Researcher: The target is the Spx/MgsR family RNA polymerase-binding regulatory protein from Enterococcus.

Target sequence: MIFLYTMPGCNSCRFARKWLYDHQIDYKERSLNAQPLTKKEFFMMLHLTKNGLNEVLSTHSFSYKKIKDQLDSLTLEELYREIQKDPSLLKRPIITDHHKKFLTGFSEDKIRLFLPRTARKQALNDILLIDHLTQFDACEVSLPTYAMFK

Starting minibinder: GLEELMEDAQRMMVYLRGLRLDLELKGELNDEAFDVEAMSEEFLREEFGEDLSEDQIEELGRLMADFVNATDVKSFQRAHRKADKYIRRLMAQ

Modeller: All structures and binding outcomes here are predicted rather than measured.

Researcher: Does the binder replacement D22G leave binding intact?

Modeller: No, it is predicted to impair binding. D22, in the binder's first helix, forms a salt bridge with target K40. Glycine removes the charge and tends to destabilise helices, and either could matter, though this candidate cannot be placed reliably on the target. The starting sequence remains the working design.

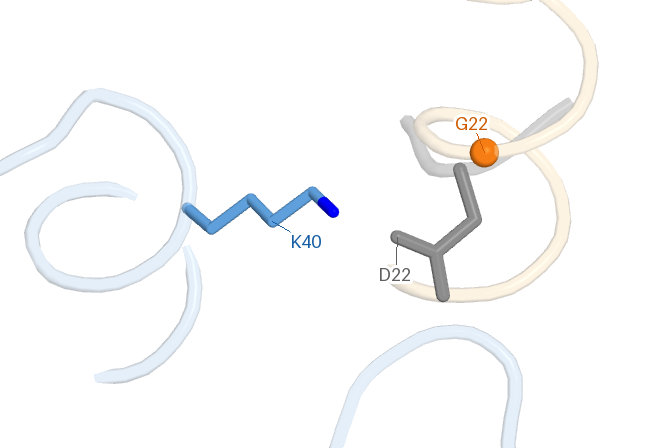
Binder D22G beside target K40, with the old side chain in gray, the new residue in orange and the target in blue. In every panel, a dashed line is a polar contact in that particular model; a bond that most other predictions lack is treated as absent in the text.

Researcher: What happens when the binder carries R11S and D84M?

Modeller: Predicted binding improves. In helix 1, R11 hydrogen-bonds to target H99 but holds its positive charge near target K100. Serine bonds to the H99 backbone without that likely repulsion. In helix 4, M84 rests against target K50, where aspartate has no lasting contact.

The pose also shifts: binder E7 trades its salt bridge from target K100 to K121, binder D8 pairs with K100, and binder Q10 bonds to the backbone of target L48. Neither replacement can be credited alone, and both enter the working design.

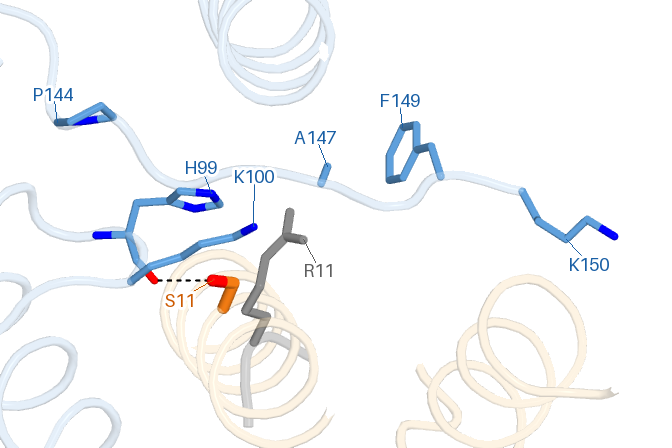
Binder R11S, with target residues including H99 and K100.

Researcher: Can you help me understand how D72T affects recognition of the target?

Modeller: Modelled recognition improves greatly. Either residue in this binder loop only grazes target L74, T75 and L76. Elsewhere, binder Q10 gains packing against target K50, and binder L19 loses contact with target F136. These changes do not explain so large a gain. D72T is carried forward.

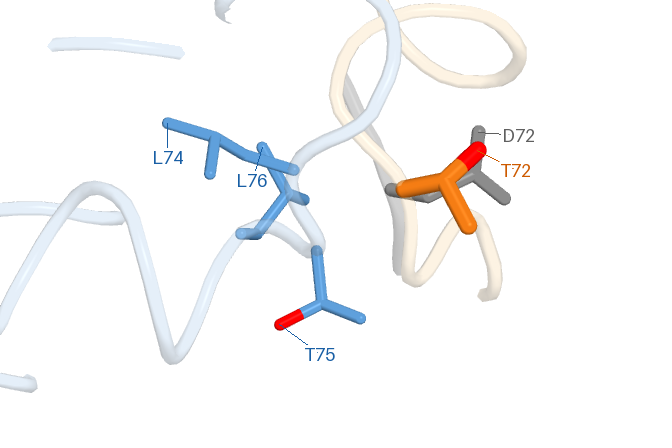
Binder D72T beside target L74, T75 and L76.

Researcher: Which direction does affinity move with V68A?

Modeller: Downward, in the prediction. Valine and alanine in helix 3 both just brush target H47, but the pose shifts. Binder R17 gains a hydrogen bond to H47, while binder E7 loses a salt bridge with target R117. The cost may therefore be indirect. V68 stays.

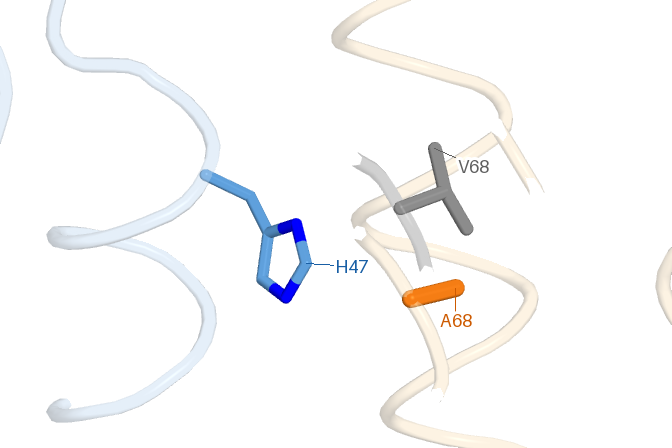
Binder V68A near target H47.

Researcher: Could E7D give the binder a tighter hold?

Modeller: No, the predicted hold stays similar. E7 in helix 1 lies against target K100 and pairs with target R117. The shorter aspartate keeps the K100 contact and pairs with target K50 instead, so one salt bridge may make up for the other. The working design keeps E7.

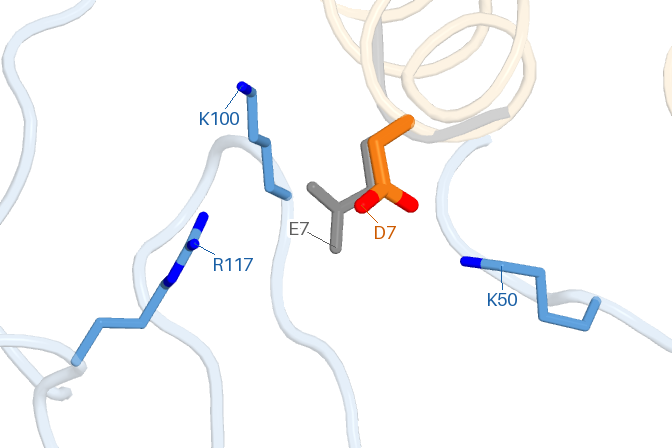
Binder E7D among target K50, K100 and R117.

Researcher: Do L19F and F67Y together leave binding intact?

Modeller: No, they severely impair predicted binding. In helix 1, L19 touches target L143, whereas phenylalanine finds no stable partner. In helix 3, tyrosine retains the packing of F67 against target H47 and adds hydrogen bonds to the backbone of target L46 and H47. Binder V73, however, loses contact with target L53. The lost packing may outweigh the new bonds, but the two effects cannot be separated. Neither replacement is kept.

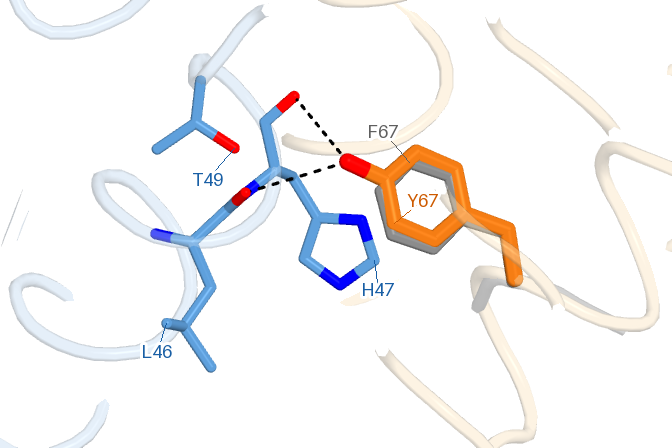
Binder F67Y beside target L46, H47 and T49.

Researcher: What happens to binding with Q10Y and L19W?

Modeller: It is expected to deteriorate sharply. Q10 in helix 1 hydrogen-bonds to target K50 and to the target backbone at H47, L48 and T49, while tyrosine hardly reaches that stretch. W19 touches target L143, as leucine does. The pose shifts, adding some packing but breaking the links from binder E7 to target R117 and from binder H80 to target T49. Losing glutamine's amide is a plausible cause, though the bulky tryptophan may contribute. This candidate is set aside.

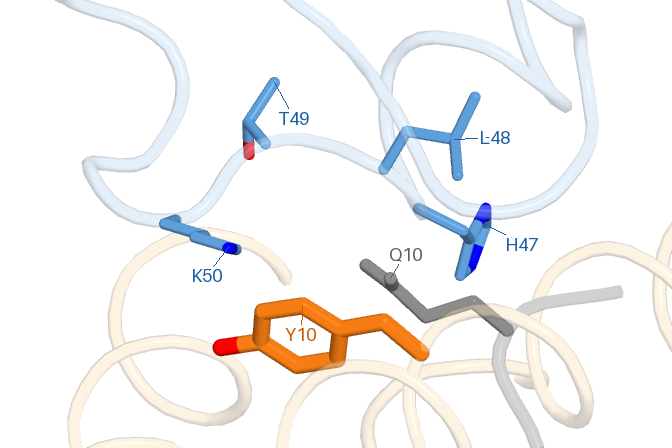
Binder Q10Y alongside target H47, L48, T49 and K50.

Researcher: I wonder what F76V does to recognition.

Modeller: Recognition suffers badly in the prediction. F76 in helix 4 nestles against target L46, L53 and L76, and with valine no dependable bound arrangement emerges. Valine is also hydrophobic, but is probably too small to cover this leucine patch. F76 stays.

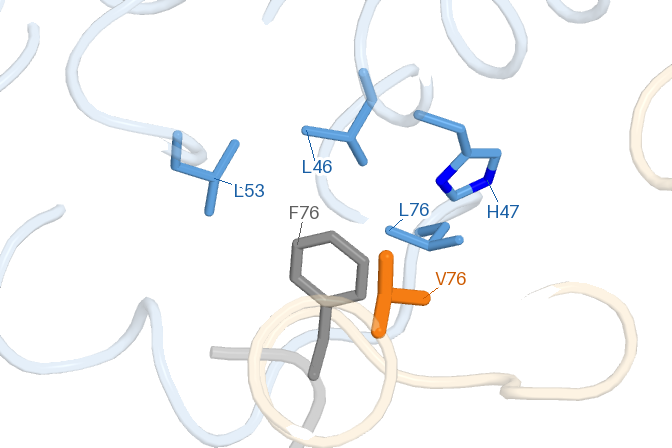
Binder F76V with target L46, H47, L53 and L76.

Researcher: Which way does affinity go with F34Q?

Modeller: Computed affinity stays about level. Neither side chain at this binder loop position makes a persistent target contact, which may explain the tolerance, although binder V14 loses its packing against target H47. The working design is unchanged.

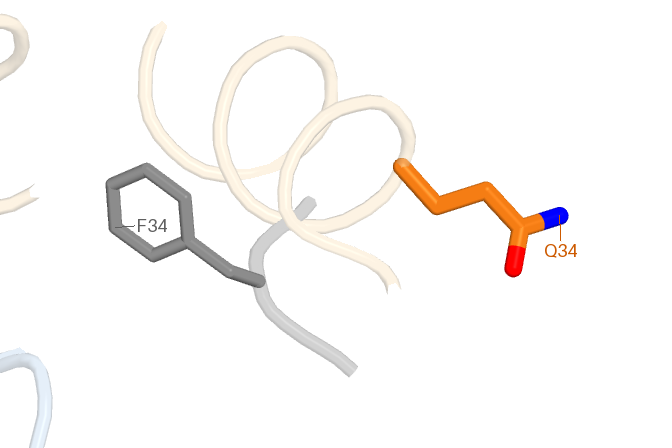
Binder F34Q, with the old binder laid onto the new pose and no target residue close enough to draw.

Researcher: Could D22N tighten the hold on the target?

Modeller: No, the modelled hold is looser. Asparagine gives up the salt bridge with target K40 and touches target F136 instead. It is about the size of aspartate but neutral, so this result and D22G together suggest that the negative charge matters. D22 stays.

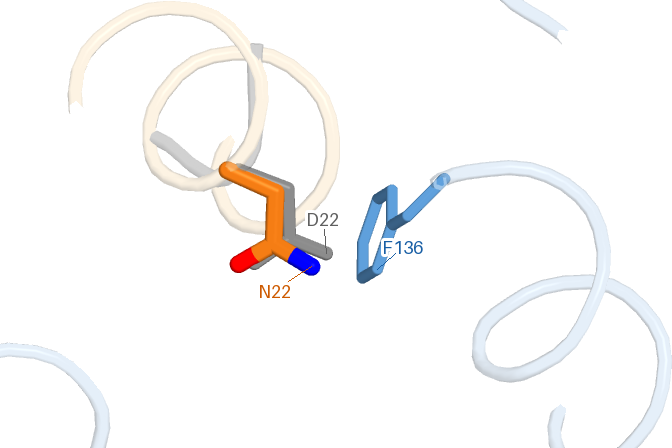
Binder D22N near target F136, with the old binder laid onto the new pose.

Researcher: Does T71L leave binding intact?

Modeller: Yes, predicted binding is essentially untouched. With either side chain, this binder loop residue makes a backbone-to-backbone hydrogen bond with target L76, which is presumably why the exchange matters little. The working design retains T71.

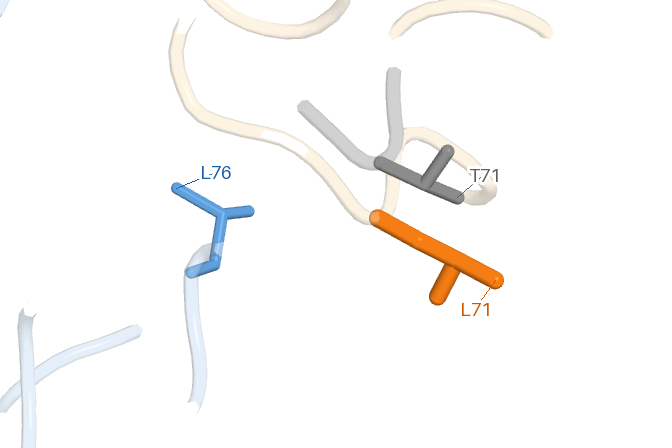
Binder T71L beside target L76.

Researcher: What happens when the binder carries Q10M?

Modeller: Binding is predicted to deteriorate. Methionine preserves the packing against target L48 and K50 but lacks glutamine's hydrogen bonds to K50 and the neighbouring backbone. Binder E7 also loses its salt bridge with target R117. As with the tyrosine candidate, the likely lesson is that this stretch of backbone needs a well-placed polar partner. Q10 stays.

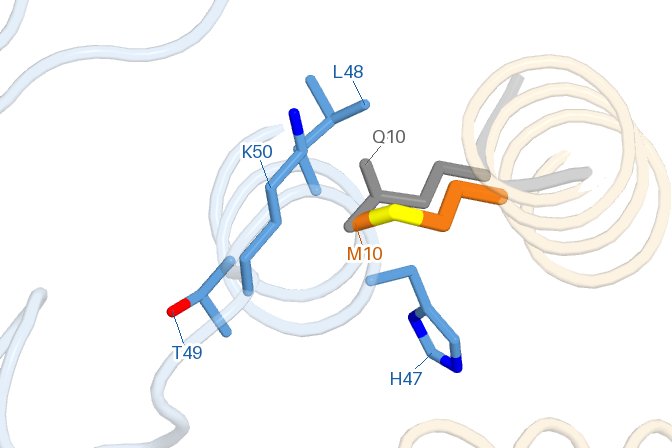
Binder Q10M alongside target H47, L48, T49 and K50.

Researcher: How does F67S affect recognition of the target?

Modeller: Predicted recognition improves greatly. Phenylalanine lies against target H47, whereas serine hydrogen-bonds to it. In helix 1, binder M13 now touches H47, and binder R17 bonds to H47 and meets target M44. Some packing is lost, between binder Q10, L21 and F76 and target K50, K39 and L53 respectively.

A small polar residue may leave room for helix 1 to close around the histidine. The earlier tyrosine offers a hydroxyl too but keeps the bulky ring, though its pairing with L19F clouds the comparison. F67S joins the working design.

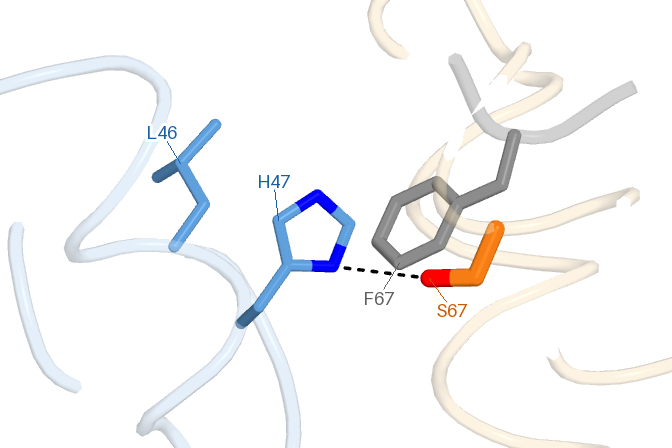
Binder F67S beside target L46 and H47.

Researcher: Which direction does affinity move with S11M and E47L?

Modeller: It is expected to stay about where it is. Methionine exchanges serine's bond to the target H99 backbone for packing against target K100. In helix 2, leucine loses glutamate's hydrogen bond to target Y146 and salt bridge with target K150. Binder L19 also leaves target P144. These contacts may be dispensable, or the effects may offset each other. Neither replacement is carried forward.

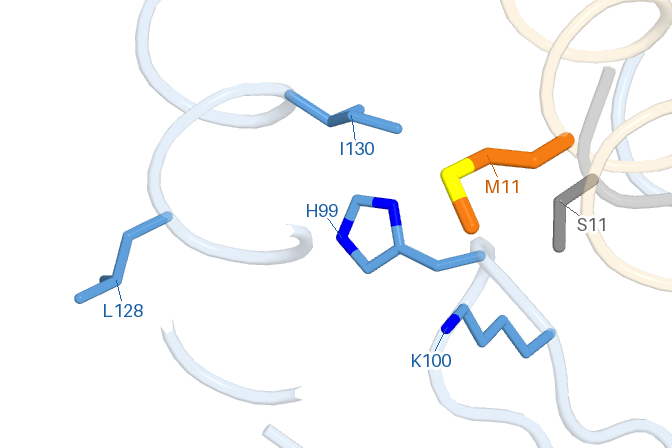
Binder S11M with target H99, K100, L128 and I130.

Researcher: Could L21M give a tighter hold?

Modeller: No, the computed hold stays similar. L21 in helix 1 sits against target K40 and F43. Methionine keeps those contacts and also reaches target K39, so either hydrophobic side chain seems to serve. L21 stays.

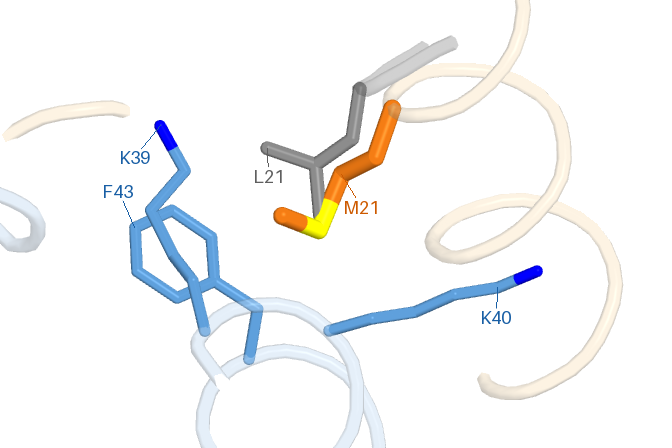
Binder L21M beside target K39, K40 and F43.

Researcher: Does V14N leave binding intact?

Modeller: Yes, it is essentially unchanged in the prediction. V14 in helix 1 contacts target M44, H47 and L48. Asparagine keeps the M44 and L48 packing and bonds to the M44 backbone, perhaps compensating for the H47 contact. Polar contacts elsewhere are both gained and lost. The working design keeps V14.

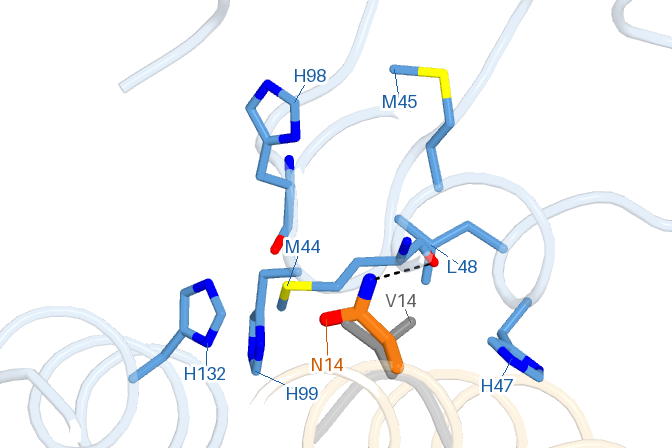
Binder V14N among target residues including M44, H47 and L48.

Researcher: What happens to binding with L19V and F43I?

Modeller: Predicted binding stays roughly level. Valine loses leucine's contact with target P144, while isoleucine in helix 2 meets target Y146 as phenylalanine does. Other packing rearranges, with binder M39 reaching target L143 and binder R17 leaving target M44, for example. The gains and losses may balance. Neither replacement is kept.

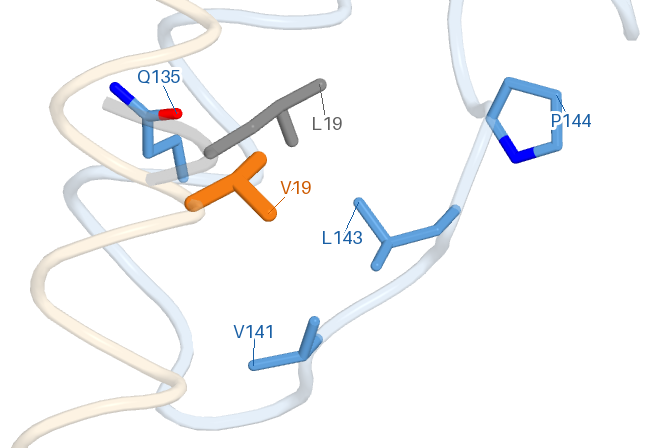
Binder L19V with target Q135, V141, L143 and P144.

Researcher: Which candidate ranks best overall?

Modeller: The one carrying R11S, F67S, D72T and D84M, which is predicted to bind far better than the start, with a confidently modelled interface.

Its sequence: GLEELMEDAQSMMVYLRGLRLDLELKGELNDEAFDVEAMSEEFLREEFGEDLSEDQIEELGRLMADSVNATTVKSFQRAHRKAMKYIRRLMAQ

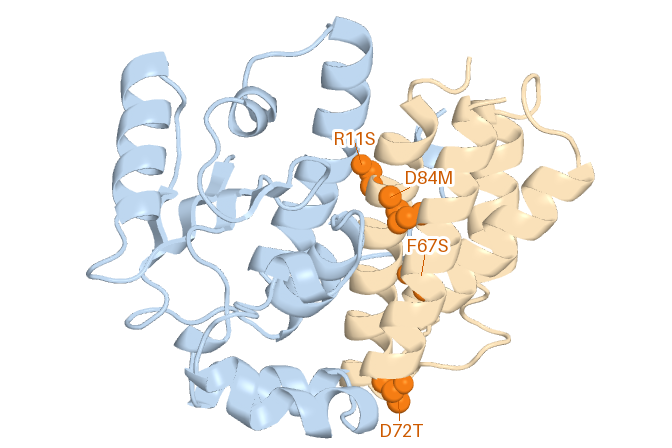
The whole final complex, with the target pale blue, the binder pale orange and the side chains that differ from the start as orange spheres.

Researcher: What does this target want from a binder?

Modeller: The predictions favor a large hydrophobic residue at binder position 76 against the target's leucine patch, with binder V73 packing nearby. They favor glutamine at 10 to bond with the target backbone from H47 to T49, a negative charge at 22 facing target K40, and a small hydrogen-bonding residue at 67 beside target H47. Serine at 11 and methionine at 84 are favored as a pair. Threonine at 72 and valine at 68 are preferred too, though their direct contacts do not show why.

Binder positions 7, 14, 21, 34 and 71 tolerate the replacements tried. The predictions argue against shrinking binder F76, neutralising D22 or giving up the amide of Q10. Aromatic residues at binder position 19 and tyrosine at 67 also call for caution, although that evidence comes only from paired replacements.